Engineer: The site on this TetR family transcriptional regulator from Nocardia is a largely hydrophobic helical surface bordered by charged residues. A minibinder has to cover the nonpolar part while accommodating those charges.

The target sequence is: MRGNDSGSDPKSVMRLGFELAIVLLDATEAVATQALERLEVAAGDWARDGVPIDTVQHAIHRGVKVSLDRIDPTGERGCADRAFLVDMLDLLTSTVSRAYVAAIQDP

The starting binder is: SAKEEKEKLLERYAKTLIKLLKEGDEEKIWEYVDKIFKDESLSDIKEIGKLIDKEDPEANKKLSDLALDIAFAFILN

This is the structural model for those sequences.
Amino acid sequence: MRGNDSGSDPKSVMRLGFELAIVLLDATEAVATQALERLEVAAGDWARDGVPIDTVQHAIHRGVKVSLDRIDPTGERGCADRAFLVDMLDLLTSTVSRAYVAAIQDP
Amino acid sequence: SAKEEKEKLLERYAKTLIKLLKEGDEEKIWEYVDKIFKDESLSDIKEIGKLIDKEDPEANKKLSDLALDIAFAFILN
Repeated sequence: MRGNDSGSDPKSVMRLGFELAIVLLDATEAVATQALERLEVAAGDWARDGVPIDTVQHAIHRGVKVSLDRIDPTGERGCADRAFLVDMLDLLTSTVSRAYVAAIQDP
Repeated sequence: SAKEEKEKLLERYAKTLIKLLKEGDEEKIWEYVDKIFKDESLSDIKEIGKLIDKEDPEANKKLSDLALDIAFAFILN
């Protein structure tokens, strides 16, 4: 990992962006509210563009899994961090699902 | 103490990120974020985000917008 990433790999940067977004959702409530609103709008657009919901939900699960792998198992906050990521998974997937249902019902 | 030194390190990360965000060079921002993610735990990275928001909420908003733009690209690819 260290020294393997040249810093210009698009998939590696994209994964880092997703991880940072998850972290920022916990850091401040105002940022979290704005981020979820943006996700709901984006998911509606993806639904109207014909992006399969499975594509979106799989990507969310992959991103959360990467964040789970970063939890320090010996850290004081390990249990809380895991619970947070599970809550985030629920929140993110629910937001996407709501947007997809809304797009089908009111295209 | 070790705890105090960690707190000072996290504060320095936050101040440097704010500086980079104000300069607006996205490549430098992502290189620095990548360094932080390689070296620090999830809990410490969350603390850096809180420190950025406390010191410069507009910089934190810019960072979150940048992260979301990239995260949405991740989802589609």

Analyst: All structures and binding effects here are computed predictions, with no experimental measurement behind them. Each step is compared with the parent, the best design up to that point.

Engineer: What happens with D69T in the binder's fourth helix?

Analyst: D69 forms a salt bridge with target R38, and replacing it brings a large predicted loss. The variant has no reliable pose, but losing the charge that pairs with the arginine is a plausible cause.

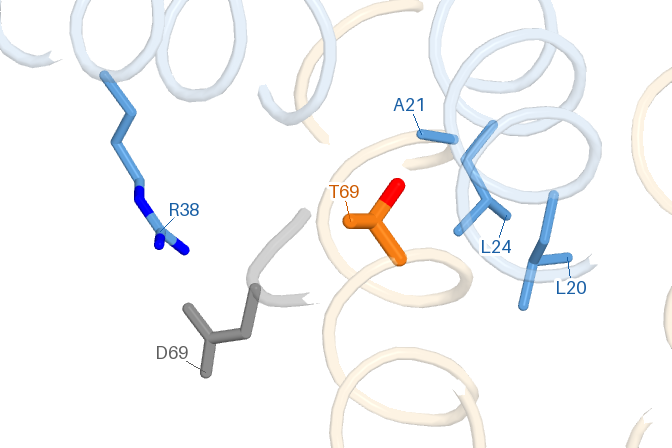
D69T overlaid on the parent's pose near target L24 and R38, with the old side chain gray, the new one orange and target residues blue. Dashes in these pictures mark polar contacts in a single prediction; the discussion ignores those that don't recur across predictions.

Engineer: And W30I, in helix 2?

Analyst: W30 lies against target V13, L16, G17 and L20. Computed binding is about level, so the parent stays. Isoleucine only grazes L16, while binder D65 gains a backbone hydrogen bond with target R38. The broad tryptophan contact appears dispensable.

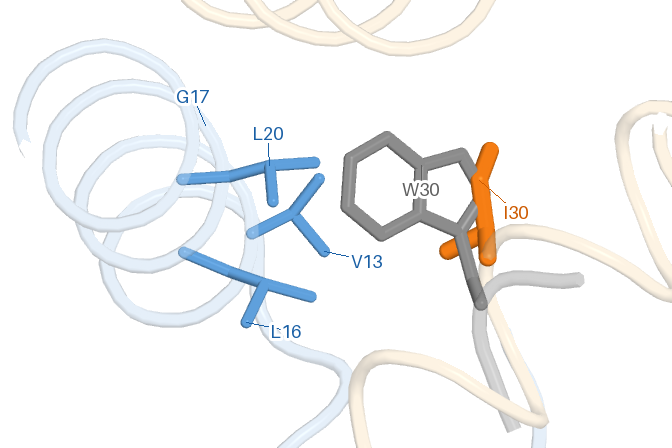
W30I beside target V13, L16, G17 and L20.

Engineer: What about adding a hydroxyl with F37Y?

Analyst: F37 packs against target L16, E19, L20 and R70, with a backbone hydrogen bond to R70. The substitution is predicted to be tolerated, without displacing the parent. Tyrosine keeps everything except the L20 contact, so the similar ring seems to do much the same job.

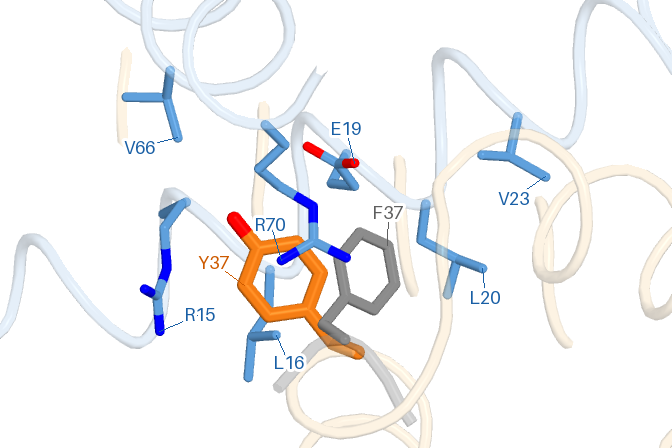
F37Y among target L16, E19, L20 and R70.

Engineer: How does S64I fare in helix 4?

Analyst: S64 only brushes target L24 and V31. The modelled interface deteriorates, and the variant cannot be placed with confidence. Although the neighbors are hydrophobic, there may be too little room for a branched side chain.

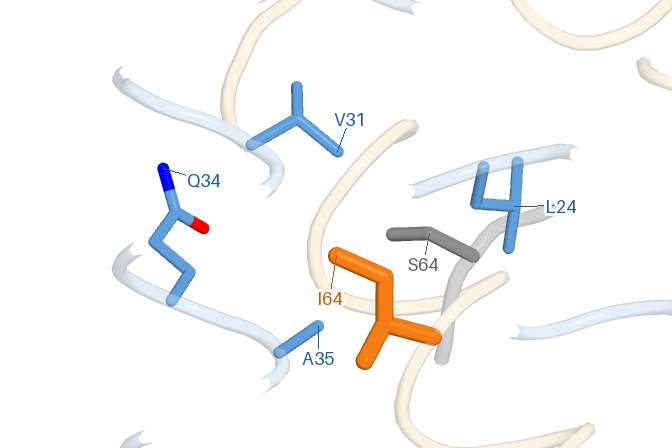
S64I near target L24, V31, Q34 and A35.

Engineer: And L76N, near the binder's C-terminus?

Analyst: L76 rests on target W46. Asparagine is expected to reduce affinity. Its placement is uncertain, but a polar amide is probably a poorer cover for the indole ring than leucine.

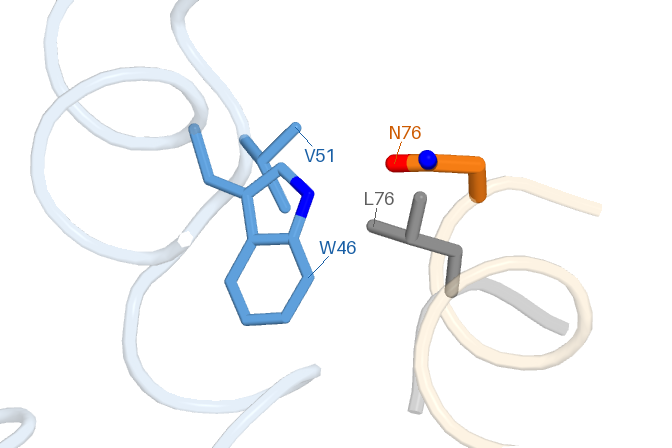
L76N beside target W46 and V51.

Engineer: What do two arginines do, F37R and L68R?

Analyst: F37 occupies the patch around target L16 and R70, and L68 packs against target A35 and R38. Computed binding goes down sharply, with no dependable pose. Each substitution could bring positive charge close to a target arginine, though their effects cannot be separated.

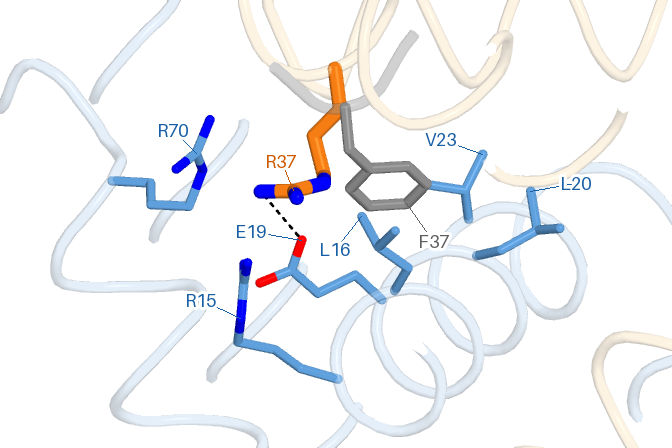
F37R near target L16, E19, L20 and R70.

Engineer: How about S64N with L76F?

Analyst: The serine lightly touches target L24 and V31, and the leucine meets target W46. The pair gives a predicted loss and an unresolved binding mode. Both replacements are larger, so crowding is possible at either site.

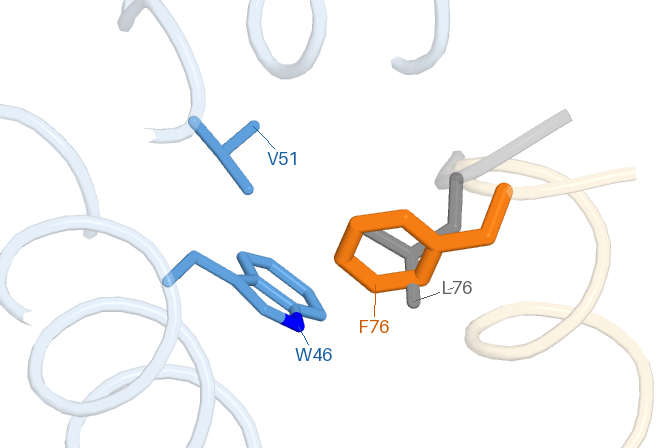
L76F beside target W46 and V51.

Engineer: What does the hydroxyl in F72Y do?

Analyst: F72 sits among target R38, L39, A42 and W46. Tyrosine is predicted to be damaging here. No trustworthy pose emerges, but this pocket may lack space or a hydrogen-bonding partner for the hydroxyl.

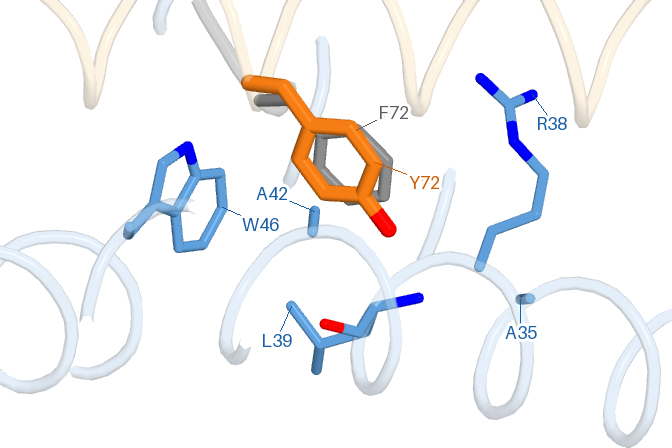
F72Y among target R38, L39, A42 and W46.

Engineer: And I75H, one turn along?

Analyst: I75 fits between target F18, W46, V56 and A59. Computed binding goes down, and the pose is uncertain. Burying a polar imidazole among these nonpolar side chains would likely be costly.

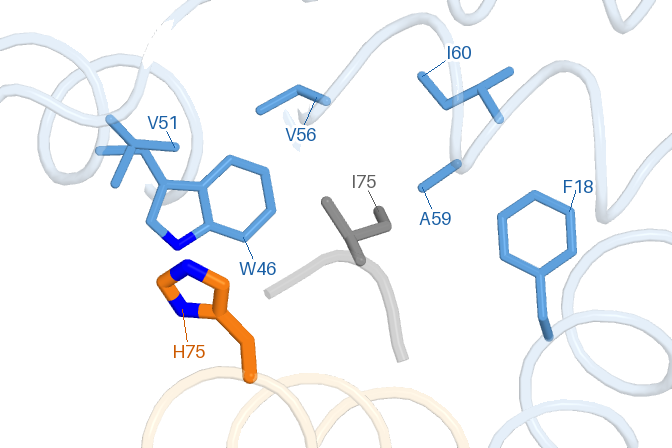
I75H overlaid on the parent's pose among target F18, W46, V56 and A59.

Engineer: What happens with F72W and A73Y together?

Analyst: F72 fills the pocket by target L39 and W46, while A73 just reaches target M14. The modelled interface deteriorates, leaving no firm pose to inspect. Either large ring might overfill its space.

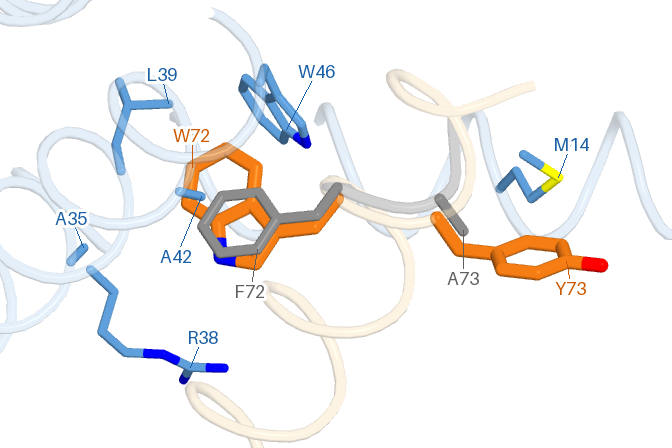
F72W and A73Y near target M14, R38, L39, A42 and W46.

Engineer: And F37Y combined with F72M?

Analyst: These phenylalanines contact the target's L16 patch and L39 pocket, respectively. Predicted binding is essentially unchanged, and the parent stays. Tyrosine behaves as before. Methionine keeps target R38, L39 and A42 but misses W46, and binder K50 leaves target A27. A flexible nonpolar chain apparently can stand in for the ring at 72.

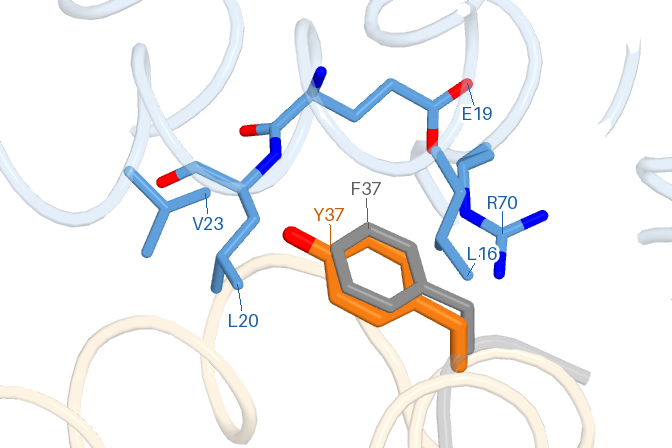
F37Y beside target L16, E19, L20 and R70.

Engineer: What about F37W with K46N, in helix 3?

Analyst: F37 covers target L16 and L20. Binder K46 lies against target V23 and D26 and forms salt bridges with D26 and D81. The combination is expected to reduce affinity, and its pose is unreliable. Asparagine cannot supply those bridges, though tryptophan's bulk may also contribute.

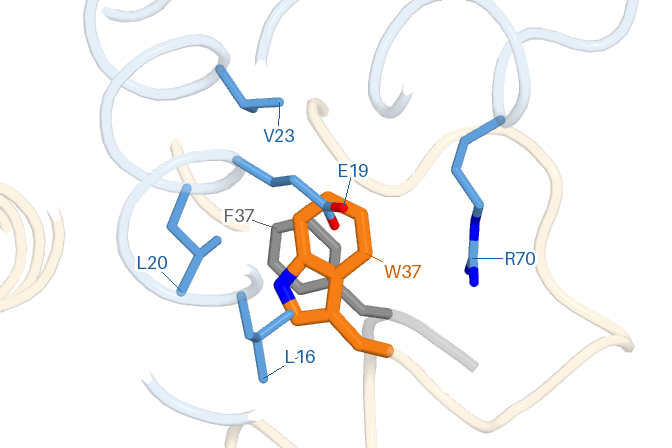
F37W near target L16, E19, L20 and R70.

Engineer: How does D34A in helix 2 compare?

Analyst: D34 packs against target L16. The modelled interface improves, and this variant becomes the parent. Alanine hardly reaches L16, and binder K50 gains a salt bridge with target D26. Removing a carboxylate from beside a leucine may ease the cost of shedding water.

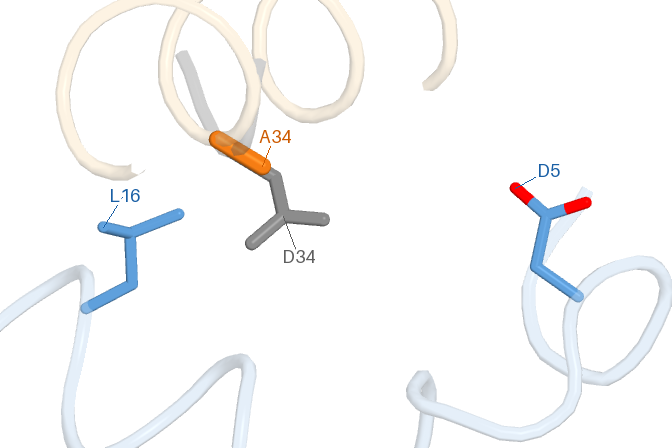
D34A near target D5 and L16.

Engineer: On that parent, what do G49D and I75V do?

Analyst: G49 in helix 3 skims target L24 and A27, and I75 fills the pocket by target F18 and W46. The predicted loss is large, with no credible pose. Aspartate might crowd a close approach, and valine might leave a cavity, but neither is tested alone.

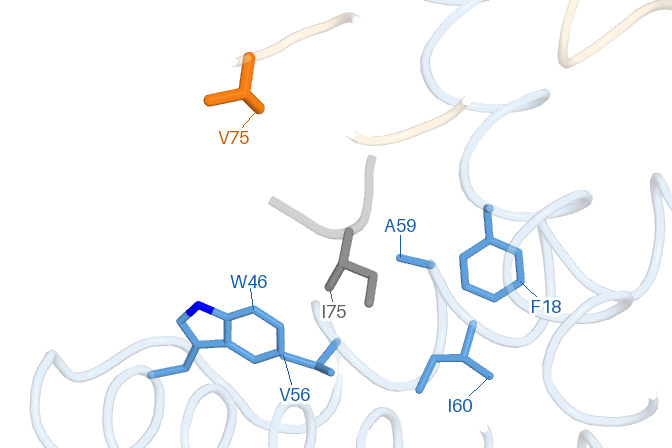
I75V overlaid on the parent's pose among target F18, W46, V56 and A59.

Engineer: And E31D with F37N?

Analyst: E31 has no persistent target contact, whereas F37 spans target L16, E19, L20 and R70. Computed binding falls steeply. D31 grazes target S8, and N37 hydrogen-bonds to R70 but packs only against L16. Contacts shift elsewhere too, with binder L63 leaving target L20. New hydrogen bonds seemingly fail to repay lost nonpolar packing, though E31D may share the blame.

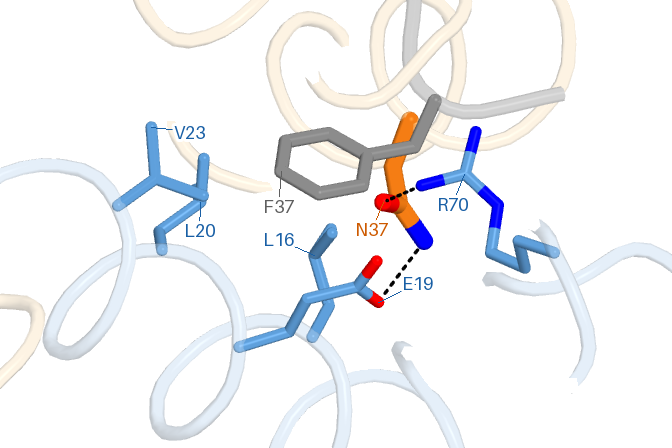
F37N beside target L16, E19, L20 and R70.

Engineer: What about lengthening two side chains, D39E and N77Q?

Analyst: D39 in helix 2 makes no lasting target contact, and the terminal N77 packs against target M14. The pair brings a large predicted gain and joins D34A in the parent. E39 still has no steady partner, Q77 touches M14 only lightly, and binder K50 loses its bridge to target D26. These contacts do not explain the gain, and neither substitution can be credited alone.

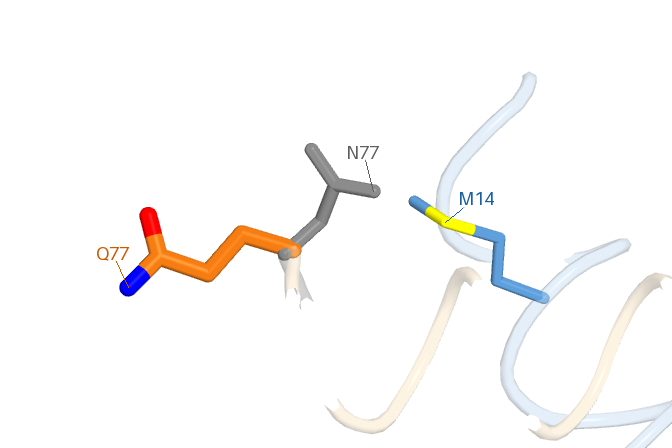
N77Q beside target M14.

Engineer: How do N60H and I70Q in helix 4 fare?

Analyst: N60 makes glancing contact with target L24, T28 and V31, and I70 lies on target V13, M14 and G17. Together the substitutions are predicted to be advantageous, and both carry forward. H60 packs against L24 and V31, while Q70 retains only V13. Binder K50 trades target A27 for a renewed bridge to D26, and binder D53 leaves target T28. Histidine's fuller packing may help, but its effect is not isolated.

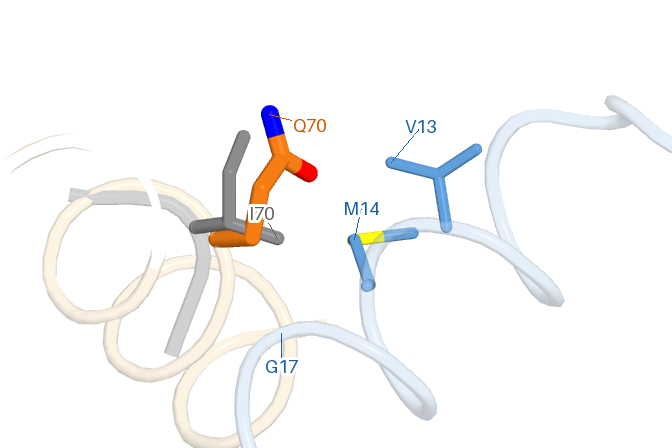
I70Q near target V13, M14 and G17.

Engineer: What happens with D69S and L76D?

Analyst: D69 pairs with target R38, and L76 in this parent covers target W46 and V51. Computed binding goes down. Serine finds no stable partner, aspartate scarcely touches W46, and binder F72 also loses W46. Both the missing salt bridge and the weaker nonpolar cover are plausible causes, consistent with D69T and L76N.

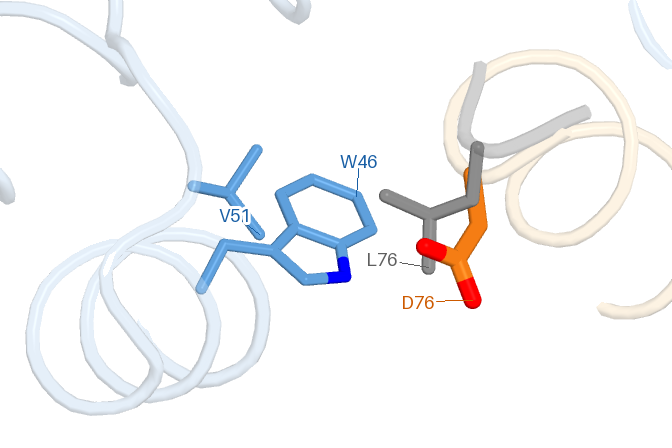
L76D beside target W46 and V51.

Engineer: And L42K with K46F in helix 3?

Analyst: L42 packs against target I71, D81 and L85. K46 contacts target V23 and F84 and bridges D26 and D81. The modelled interface deteriorates markedly. K42 keeps only I71, F46 touches V23 and D26 without salt bridges, and binder K50 loses its packing against D26. Moving the positive charge to 42 apparently does not replace what it does at 46.

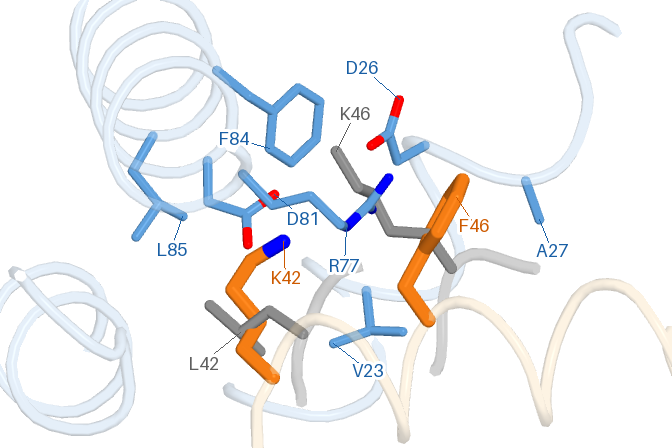
K46F and L42K near target V23, D26, D81, F84 and L85.

Engineer: Which design is best overall?

Analyst: The one carrying D34A, D39E, N60H, I70Q and N77Q. Its modelled interface is confident, and its predicted binding is far better than the starting design's.

Its sequence is: SAKEEKEKLLERYAKTLIKLLKEGDEEKIWEYVAKIFKEESLSDIKEIGKLIDKEDPEAHKKLSDLALDQAFAFILQ

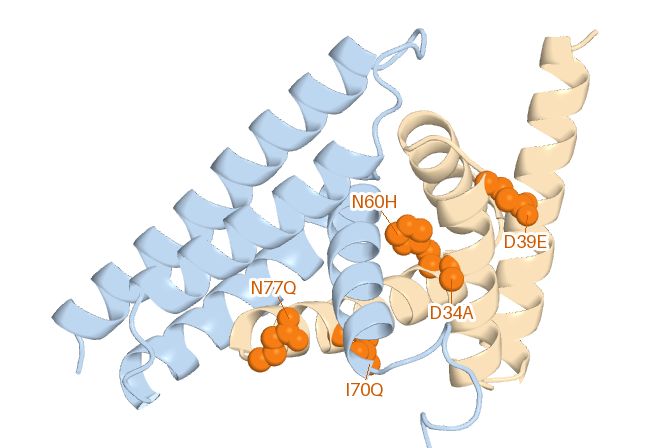
The final complex, with the target pale blue, the binder pale orange and side chains that differ from the start as orange spheres.

Engineer: So what does this target want from a binder?

Analyst: The predictions favor a nonpolar face on helix 4, with binder L68, F72, F74, I75 and L76 covering the region around target F18, L39 and W46. Fit matters: position 72 accepts phenylalanine or, alongside F37Y, methionine, while 75 and 76 do best with isoleucine and leucine. Binder position 37 suits phenylalanine or tyrosine against target L16, and L42 supplies packing by target I71 and L85.

Around that core, the models favor an acid at binder 69 for target R38 and a lysine at binder 46 for target D26 and D81. Alanine is preferred to aspartate at binder 34, and W30 is replaceable by isoleucine. The other retained substitutions are supported only as pairs. The predictions argue against polar side chains at binder 72, 75 and 76, added bulk at 64, and removing the charges at 46 and 69.